A binder for this site on large ribosomal subunit protein uL22, from the Parcubacteria group, faces a mixed chemical problem. It has to cover exposed aliphatic and aromatic side chains on the target's helices while accommodating the polar and largely basic residues around them.

Target sequence: MEMTAKIRYLRMSPRKIRAISDLIRGMDADNAKKQLQFLSKRGAPSVAKLLDSAISNAKNNFSKSEGNLYIKKISVDNGPAHKRFRPTGRGHAAPIKRRTSHVTIVLDERSSEIKQEKTENKKEKKVSA

The starting design is a 63-residue minibinder that meets the site with two helices.

Starting sequence: DSEELIRLARRAMRNFRSAFLYYIEQKKKYPKDKKLLKKAKKKMLRRAKIFDKLLDLFEKEDQ

Computed backbone of the complex, before any changes:
């Protein structure tokens, strides 16, 4: 069981979502939330909502705190494209294609023991022995 | 070309990510140094705007 959240049929192109995904991949979850706030209205709110859902899942179903979570994996798949028409003015309409995306976020915990236990210089604390 | 746009967006993404992380780190280390934090935030916001503009160009390729 993984601390995940998924959205399907997001009405945004996979290229745009992949670029936003690359921005936050591997980042601490709390920092990723903050960084997404500095992007304007172009898909970042949708990724932020998905991240919030993954964080809520980690808190509610795995009893994890947000401060120790990072984005382990974020995947973007192509969804279906929809044909639409855009008025070009003067009574005409031009065909356009609206692409969609499927996005999955996977969170994990950082462990200070992973950073210290194998190559730790001393003990984690004074030893009574 | 489509590949050039992708390369530019990746560079802008790395620049924005780096400027954001620097700003956050300076905010933790020197929370009262208003001059430093204002400068770091301004640089980060400029990088965010560049990245945002490049993302808009991806929408043109959808048409």
């Amino acid at each position: 069981m993984e601390m995940t959240a998924k959205i399907r049929y997001l009405r945004m192109s996979p290229r745009k979502i992949r670029a936003i995904s690359d921005l936050i991949r591997g980042m601490d979850a709390d920092n990723a939330k903050k960084q997404l706030q500095f992007l304007s209205k172009r898909g970042a709110p949708s990724v932020a909502k998905l991240l919030d859902s993954a964080i809520s899942n980690a808190k509610n179903n795995f009893s994890k705190s947000e401060g120790n979570l990072y984005i382990k994996k974020i995947s973007v798949d192509n969804g279906p494209a929809h044909k639409r028409f855009r008025p070009t003015g003067r009574g005409h309409a031009a065909p356009i294609k609206r692409r969609t995306s499927h996005v999955t976020i996977v969170l994990d915990e950082r462990s200070s023991e992973i950073k210290q236990e194998k190559t730790e210089n001393k003990k984690e604390k004074k030893v009574s022995a | 070309d489509s590949e050039e746009l992708i390369r530019l967006a990746r560079r802008a993404m790395r620049n924005f990510r780096s400027a954001f992380l620097y700003y956050i780190e300076q905010k933790k280390k020197y929370p009262k140094d208003k001059k430093l934090l204002k400068k770091a935030k301004k640089k980060m916001l400029r990088r965010a705007k560049i990245f945002d503009k490049l993302l808009d160009l991806f929408e043109k390729e959808d048409q």

All structures and binding effects are computed with a model rather than measured. Each step makes one or more substitutions in the template, meaning the best binder design so far.

## Step 1: Asp56Glu

Asp56, on binder helix 2, forms a salt bridge with target Arg42. Where Asp56Glu is made, predicted affinity is preserved. The longer glutamate has no stable partner, which suggests that this bridge contributes little. The template keeps aspartate.

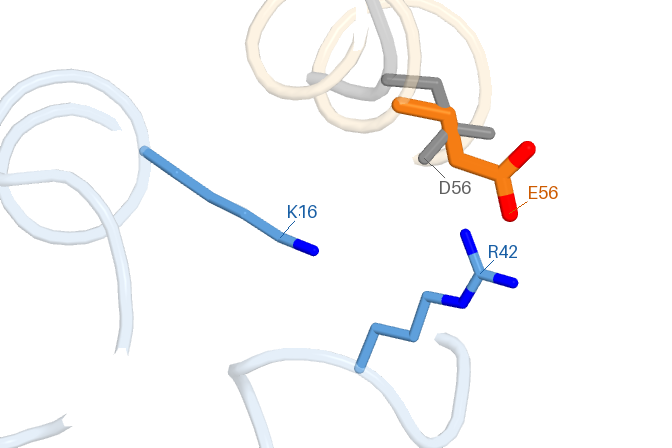
Asp56Glu near target Lys16 and Arg42, with the old side chain gray, the new one orange and target residues blue. These views use one predicted model apiece and draw its polar contacts as dashes; the text counts only contacts that most of the models share.

## Step 2: Met13Arg and Lys42Arg

Met13, on helix 1, lies against target Asp22 and Leu23, while binder Lys42 makes no lasting contact. Introducing Met13Arg and Lys42Arg leaves computed affinity about the same. Arg13 keeps the packing and adds a salt bridge to Asp22, and binder Arg42 remains unengaged. The cost of desolvating the new charge pair may offset its attraction. Neither substitution is kept.

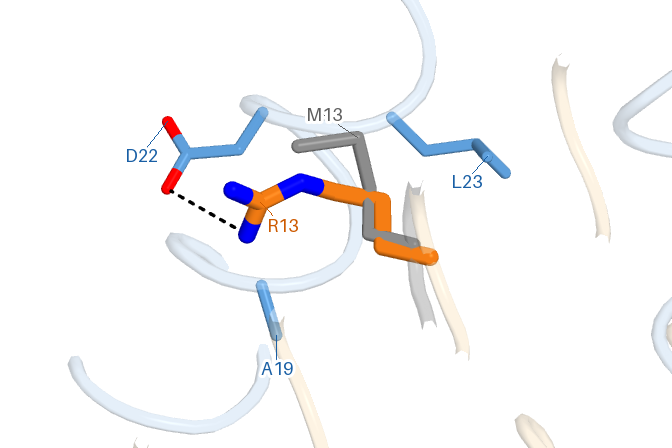
Met13Arg beside target Ala19, Asp22 and Leu23.

## Step 3: Tyr23Trp

Tyr23, on binder helix 1, has no consistent target contact. For the Tyr23Trp variant, modelled affinity holds steady. The larger ring reaches target Phe38, but binder Phe20 loses contact with target Met27, so packing may simply be redistributed. The template is unchanged.

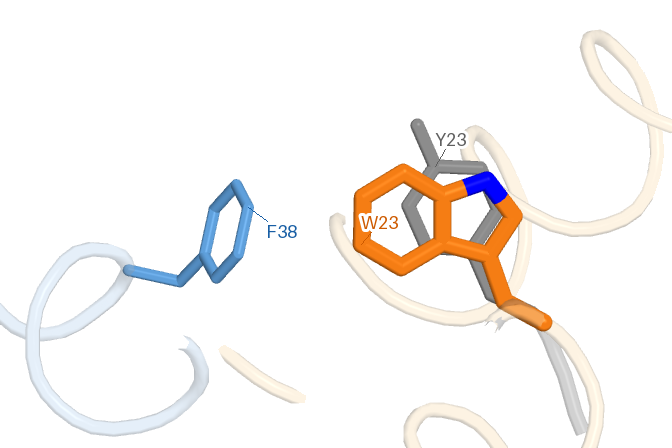
Tyr23Trp with target Phe38.

## Step 4: Arg47Lys

Arg47, on helix 2, does not steadily engage the target. When Arg47Lys is introduced, predicted binding is essentially unchanged. Lysine preserves the charge and likewise finds no partner. A salt bridge appears between binder Asp62 and target Arg15 without evident benefit, and the substitution is dropped.

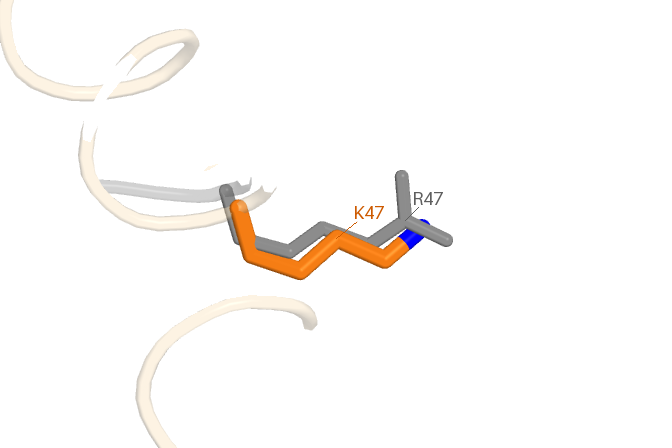
Arg47Lys, with no target residue close enough to draw.

## Step 5: Ile6Asp and Met13Arg

On helix 1, Ile6 lacks a stable contact and Met13 rests on target Asp22 and Leu23. Where Ile6Asp and Met13Arg are made together, predicted affinity climbs, and this variant becomes the template.

Asp6 forms a salt bridge with target Arg15, which also gains a backbone hydrogen bond from binder Ser2. Arg13 retains methionine's packing and pairs with Asp22. Because Met13Arg brings no gain alongside Lys42Arg, the acid facing Arg15 is the likelier cause, although Ile6Asp is not tested alone.

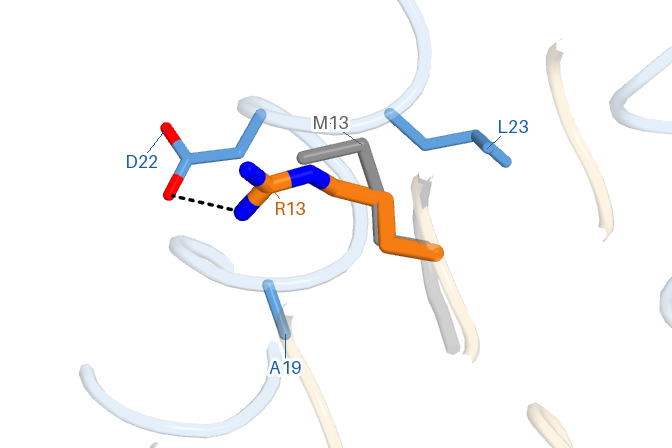
Met13Arg with target Ala19, Asp22 and Leu23.

## Step 6: Asp56Trp and Phe58Trp

In the new template's helix 2, Asp56 only grazes target Lys41, and Phe58 lies against target Arg15 and Ala19. Introducing Asp56Trp and Phe58Trp decreases computed affinity, so neither is retained.

Trp56 finds no stable partner, Trp58 adds contact with target Lys16, and binder Ser2 loses its backbone hydrogen bond to Arg15. Removing an acid near a basic surface could be responsible, as could extra bulk beside Arg15.

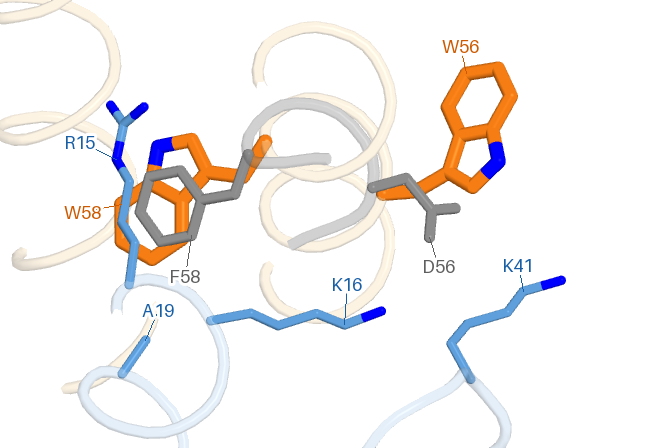
Phe58Trp and Asp56Trp with target Arg15, Lys16, Ala19 and Lys41.

## Step 7: Lys29Arg

Lys29, on helix 1, makes no sustained contact with the target. For the Lys29Arg variant, expected affinity holds steady. Arginine is equally unengaged, consistent with a conservative exchange outside the interface, although the bridge from binder Asp56 to target Arg42 reappears. Lysine stays.

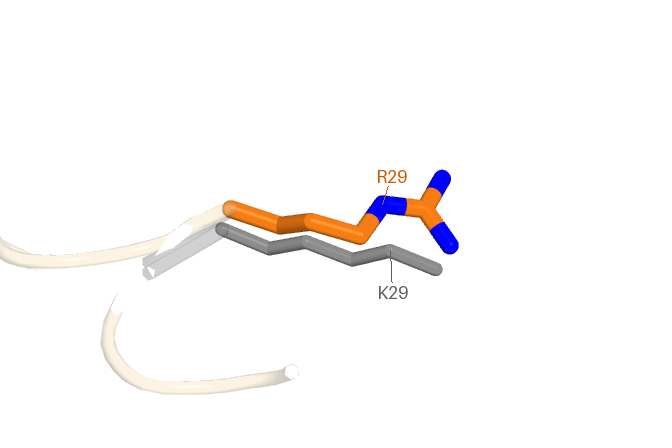
Lys29Arg, with no target residue near enough to show.

## Step 8: Tyr23Trp

Binder Tyr23 still has no regular target partner. When Tyr23Trp is introduced into the current template, modelled binding is essentially unchanged. Tryptophan again meets target Phe38, this time with no loss elsewhere, so further coverage of that ring appears to add little. The template keeps tyrosine.

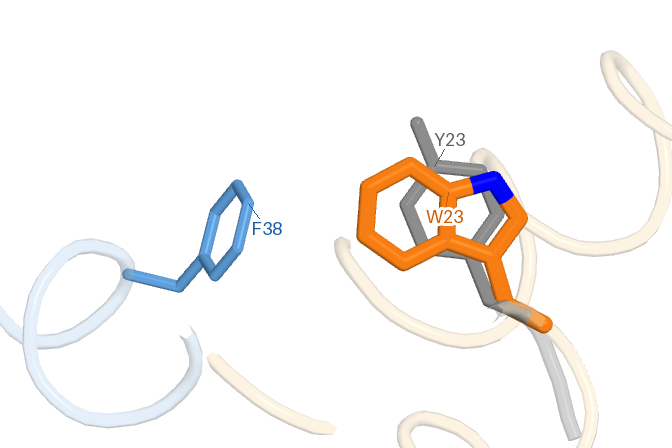
Tyr23Trp beside target Phe38.

## Step 9: Met44Tyr

Met44, on helix 2, sits against target Phe38. Where Met44Tyr is made, predicted affinity falls sharply, and methionine is retained. Tyrosine still contacts Phe38, and binder Ile24 gains packing with target Asn31, so the contacts do not explain the loss. Possibly a flexible, nonpolar chain fits here better than a rigid ring bearing a hydroxyl.

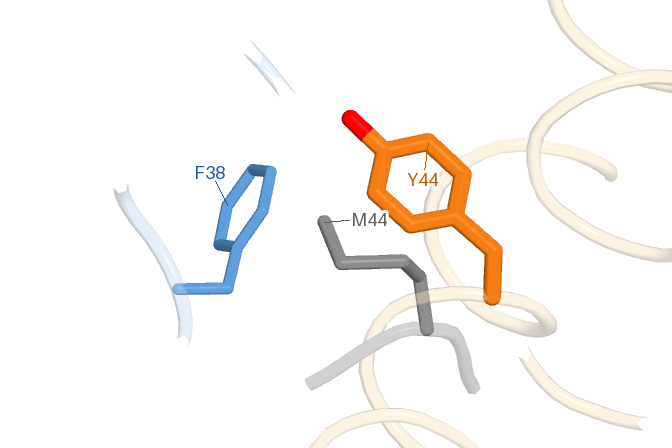
Met44Tyr with target Phe38.

## Step 10: Phe20Gln and Gln63Lys

Phe20, on binder helix 1, nestles among target Met27, Asn31, Lys34, Gln35 and Phe38. The binder's terminal Gln63 hydrogen-bonds to target Arg86 and touches target Ile96. Introducing Phe20Gln and Gln63Lys greatly decreases computed affinity, and the template stands.

Gln20 hydrogen-bonds to Gln35 and the Asn31 backbone but packs only against Gln35. Lys63 merely brushes Arg86, and binder Arg17 loses its hydrogen bond to the target Leu23 backbone. The new polar bonds probably cannot replace broad aromatic packing, though the terminal substitution may share the cost.

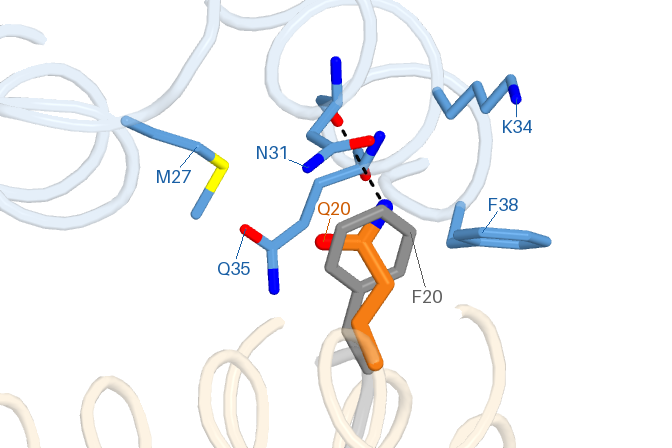
Phe20Gln among target Met27, Asn31, Lys34, Gln35 and Phe38.

## Step 11: Ile24Val

Binder Ile24, on helix 1, only skims target Asn31 and Lys34. For the Ile24Val variant, predicted affinity stays level. Valine still grazes Asn31, suggesting a peripheral position that can spare a carbon. Elsewhere, binder Phe20 loses target Met27, while binder Asp62 gains a backbone hydrogen bond to target Arg99. Valine is not adopted.

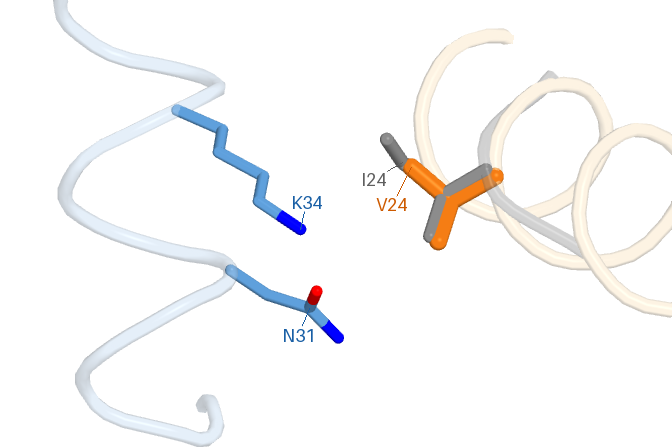
Ile24Val near target Asn31 and Lys34.

## Step 12: Arg17Gly

Arg17, on helix 1, hydrogen-bonds to the backbone of target Leu23 and Arg25 and leans on target Met27. When Arg17Gly is introduced, computed binding is essentially unchanged, and the template keeps arginine.

Glycine scarcely reaches target Leu23 and Gln35. Binder Phe16 loses its backbone hydrogen bond to Gln35 and binder Phe20 loses Met27, while binder Asp62 gains a backbone bond to target Arg99. The contacts do not readily account for this tolerance.

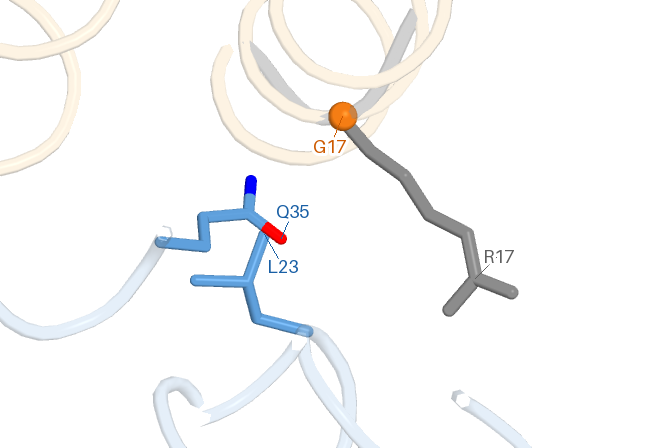
Arg17Gly near target Leu23 and Gln35, with the old binder laid onto the new pose.

## Step 13: Leu21Ala and Phe51Leu

Leu21, on helix 1, lightly touches target Met27 and Asn31, whereas Phe51, on helix 2, covers target Ala19, Leu23 and Leu39. Where Leu21Ala and Phe51Leu are made, modelled affinity drops, and both are discarded.

Ala21 has no lasting contact, Leu51 reaches only Leu39, and binder Ala48 now meets target Phe38. Reduced coverage of the nonpolar patch under position 51 is a plausible cause, but the substitutions are not separated.

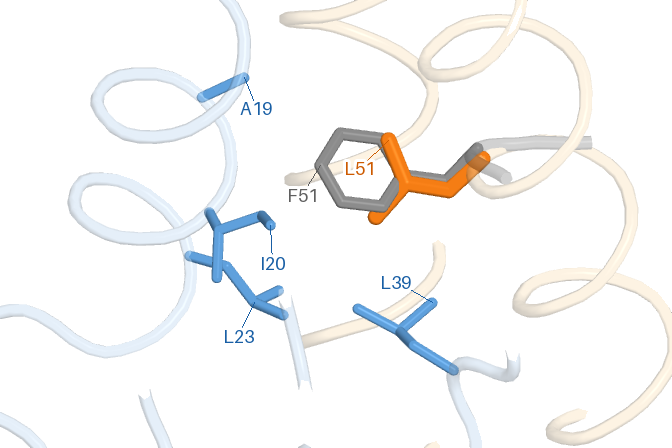
Phe51Leu with target Ala19, Ile20, Leu23 and Leu39.

## Step 14: Leu5Phe and Phe20Val

On helix 1, Leu5 just reaches target Arg15, and Phe20 spans target Met27, Asn31, Lys34, Gln35 and Phe38. Introducing Leu5Phe and Phe20Val greatly decreases predicted affinity, so the template is unchanged.

Phe5 has no stable contact, and Val20 retains only Gln35. Hydrogen bonds from binder Ser2 to Arg15 and from binder Phe16 to Gln35 also disappear. Together with step 10, this points to a need for the ring at position 20, although each variant carries a second substitution.

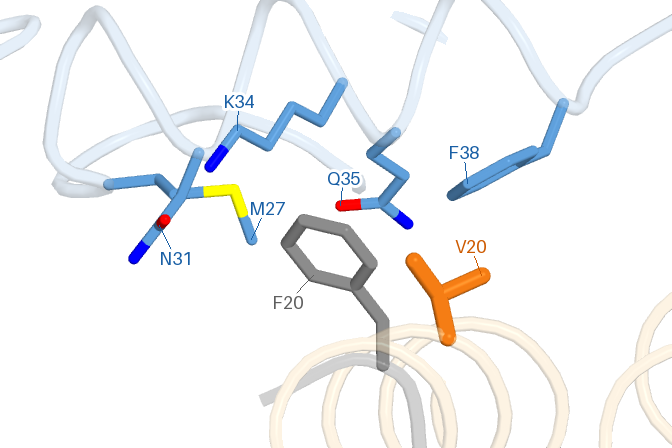
Phe20Val among target Met27, Asn31, Lys34, Gln35 and Phe38.

## Step 15: Asp6Trp and Leu45Val

Binder Asp6 pairs with target Arg15, and Leu45, on helix 2, abuts target Phe38. For the variant with Asp6Trp and Leu45Val, expected affinity declines, and neither is carried forward.

Trp6 lies against Arg15 without the salt bridge, while Val45 still meets Phe38. Binder Ser2 and Phe16 lose their hydrogen bonds to target Arg15 and Gln35, respectively. Lost charge pairing is a likely factor, though valine's weaker helix preference could also matter.

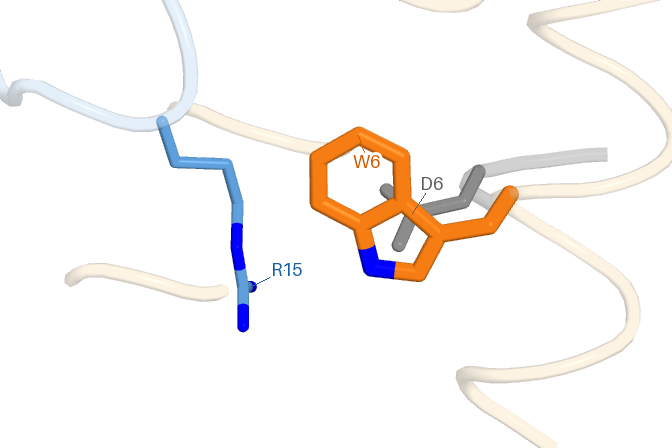
Asp6Trp with target Arg15.

## Step 16: Phe58Leu

Phe58, on helix 2, contacts target Arg15 and Ala19. When Phe58Leu is introduced, predicted binding improves, and the variant becomes the template.

Leucine keeps only the Arg15 contact, but binder Glu59 gains packing against target Lys16, and binder Asp62 gains a backbone hydrogen bond to target Arg99. The smaller side chain may let the helix end settle against this basic region. The Asp62 bond also appears in neutral steps, so it is unlikely to be the whole explanation.

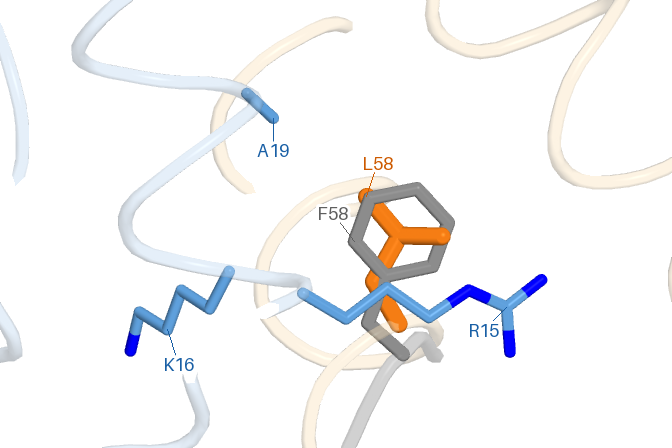
Phe58Leu with target Arg15, Lys16 and Ala19.

## Step 17: Phe16Tyr and Asp56Glu

Phe16, on helix 1, lies among target Leu23, Gln35, Phe38 and Leu39, with a backbone hydrogen bond to Gln35. Binder Asp56 pairs with target Arg42. Where Phe16Tyr and Asp56Glu are made, computed affinity is preserved.

Tyrosine adds a hydrogen bond to the Gln35 backbone but gives up Phe38, perhaps an even trade. Glu56 again has no stable partner. Neither substitution is kept.

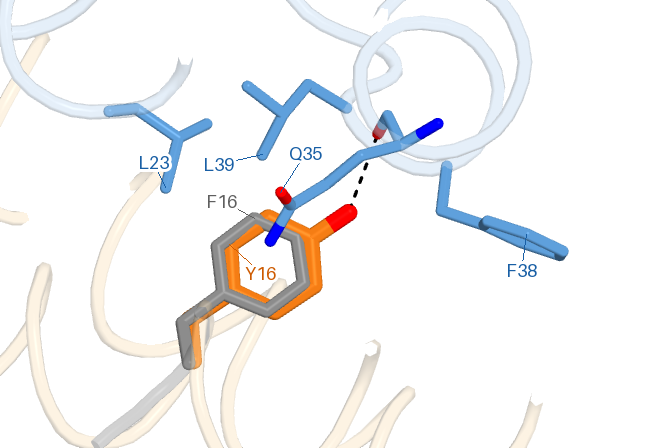
Phe16Tyr with target Leu23, Gln35, Phe38 and Leu39.

## The resulting design and the target's preferences

The best design is the template from step 16, carrying Ile6Asp, Met13Arg and Phe58Leu. Its predicted binding is far better than that of the starting design, and its interface is modelled with confidence.

Final sequence: DSEELDRLARRARRNFRSAFLYYIEQKKKYPKDKKLLKKAKKKMLRRAKIFDKLLDLLEKEDQ

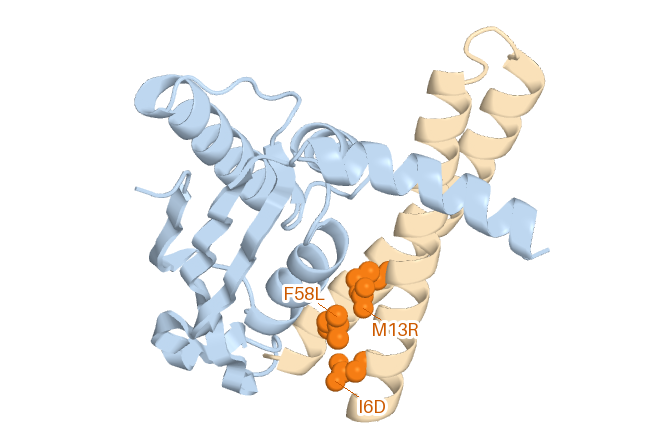
The final complex, with the target pale blue, the binder pale orange and side chains that differ from the start as orange spheres.

The predictions favor a nonpolar center. Aromatic rings at binder positions 16, 20 and 51 together cover target Leu23, Gln35, Phe38 and Leu39, and binder Met44 and Leu45 also contact Phe38. Tyrosine appears acceptable at position 16 but is strongly disfavored at 44. Smaller side chains at 20 and 51 are best avoided, on the evidence of paired substitutions.

Around this center, the favored design sets acids against the target's bases: Asp6 and Glu61 face Arg15, Glu59 faces Lys16, and Asp62 faces Arg99. Binder Asp52 hydrogen-bonds to target Ser40, and binder Leu55 covers target Lys16 and Ile20, though neither is varied. Binder Arg13 supplies packing, but its salt bridge to target Asp22 is absent from the final model.

The models are largely indifferent to extra contact from binder position 23 and to losing the polar contacts of Arg17 or Asp56. Near target Arg15, they favor leucine over an aromatic ring at position 58 and, less certainly, an acid over a hydrophobic residue at position 6.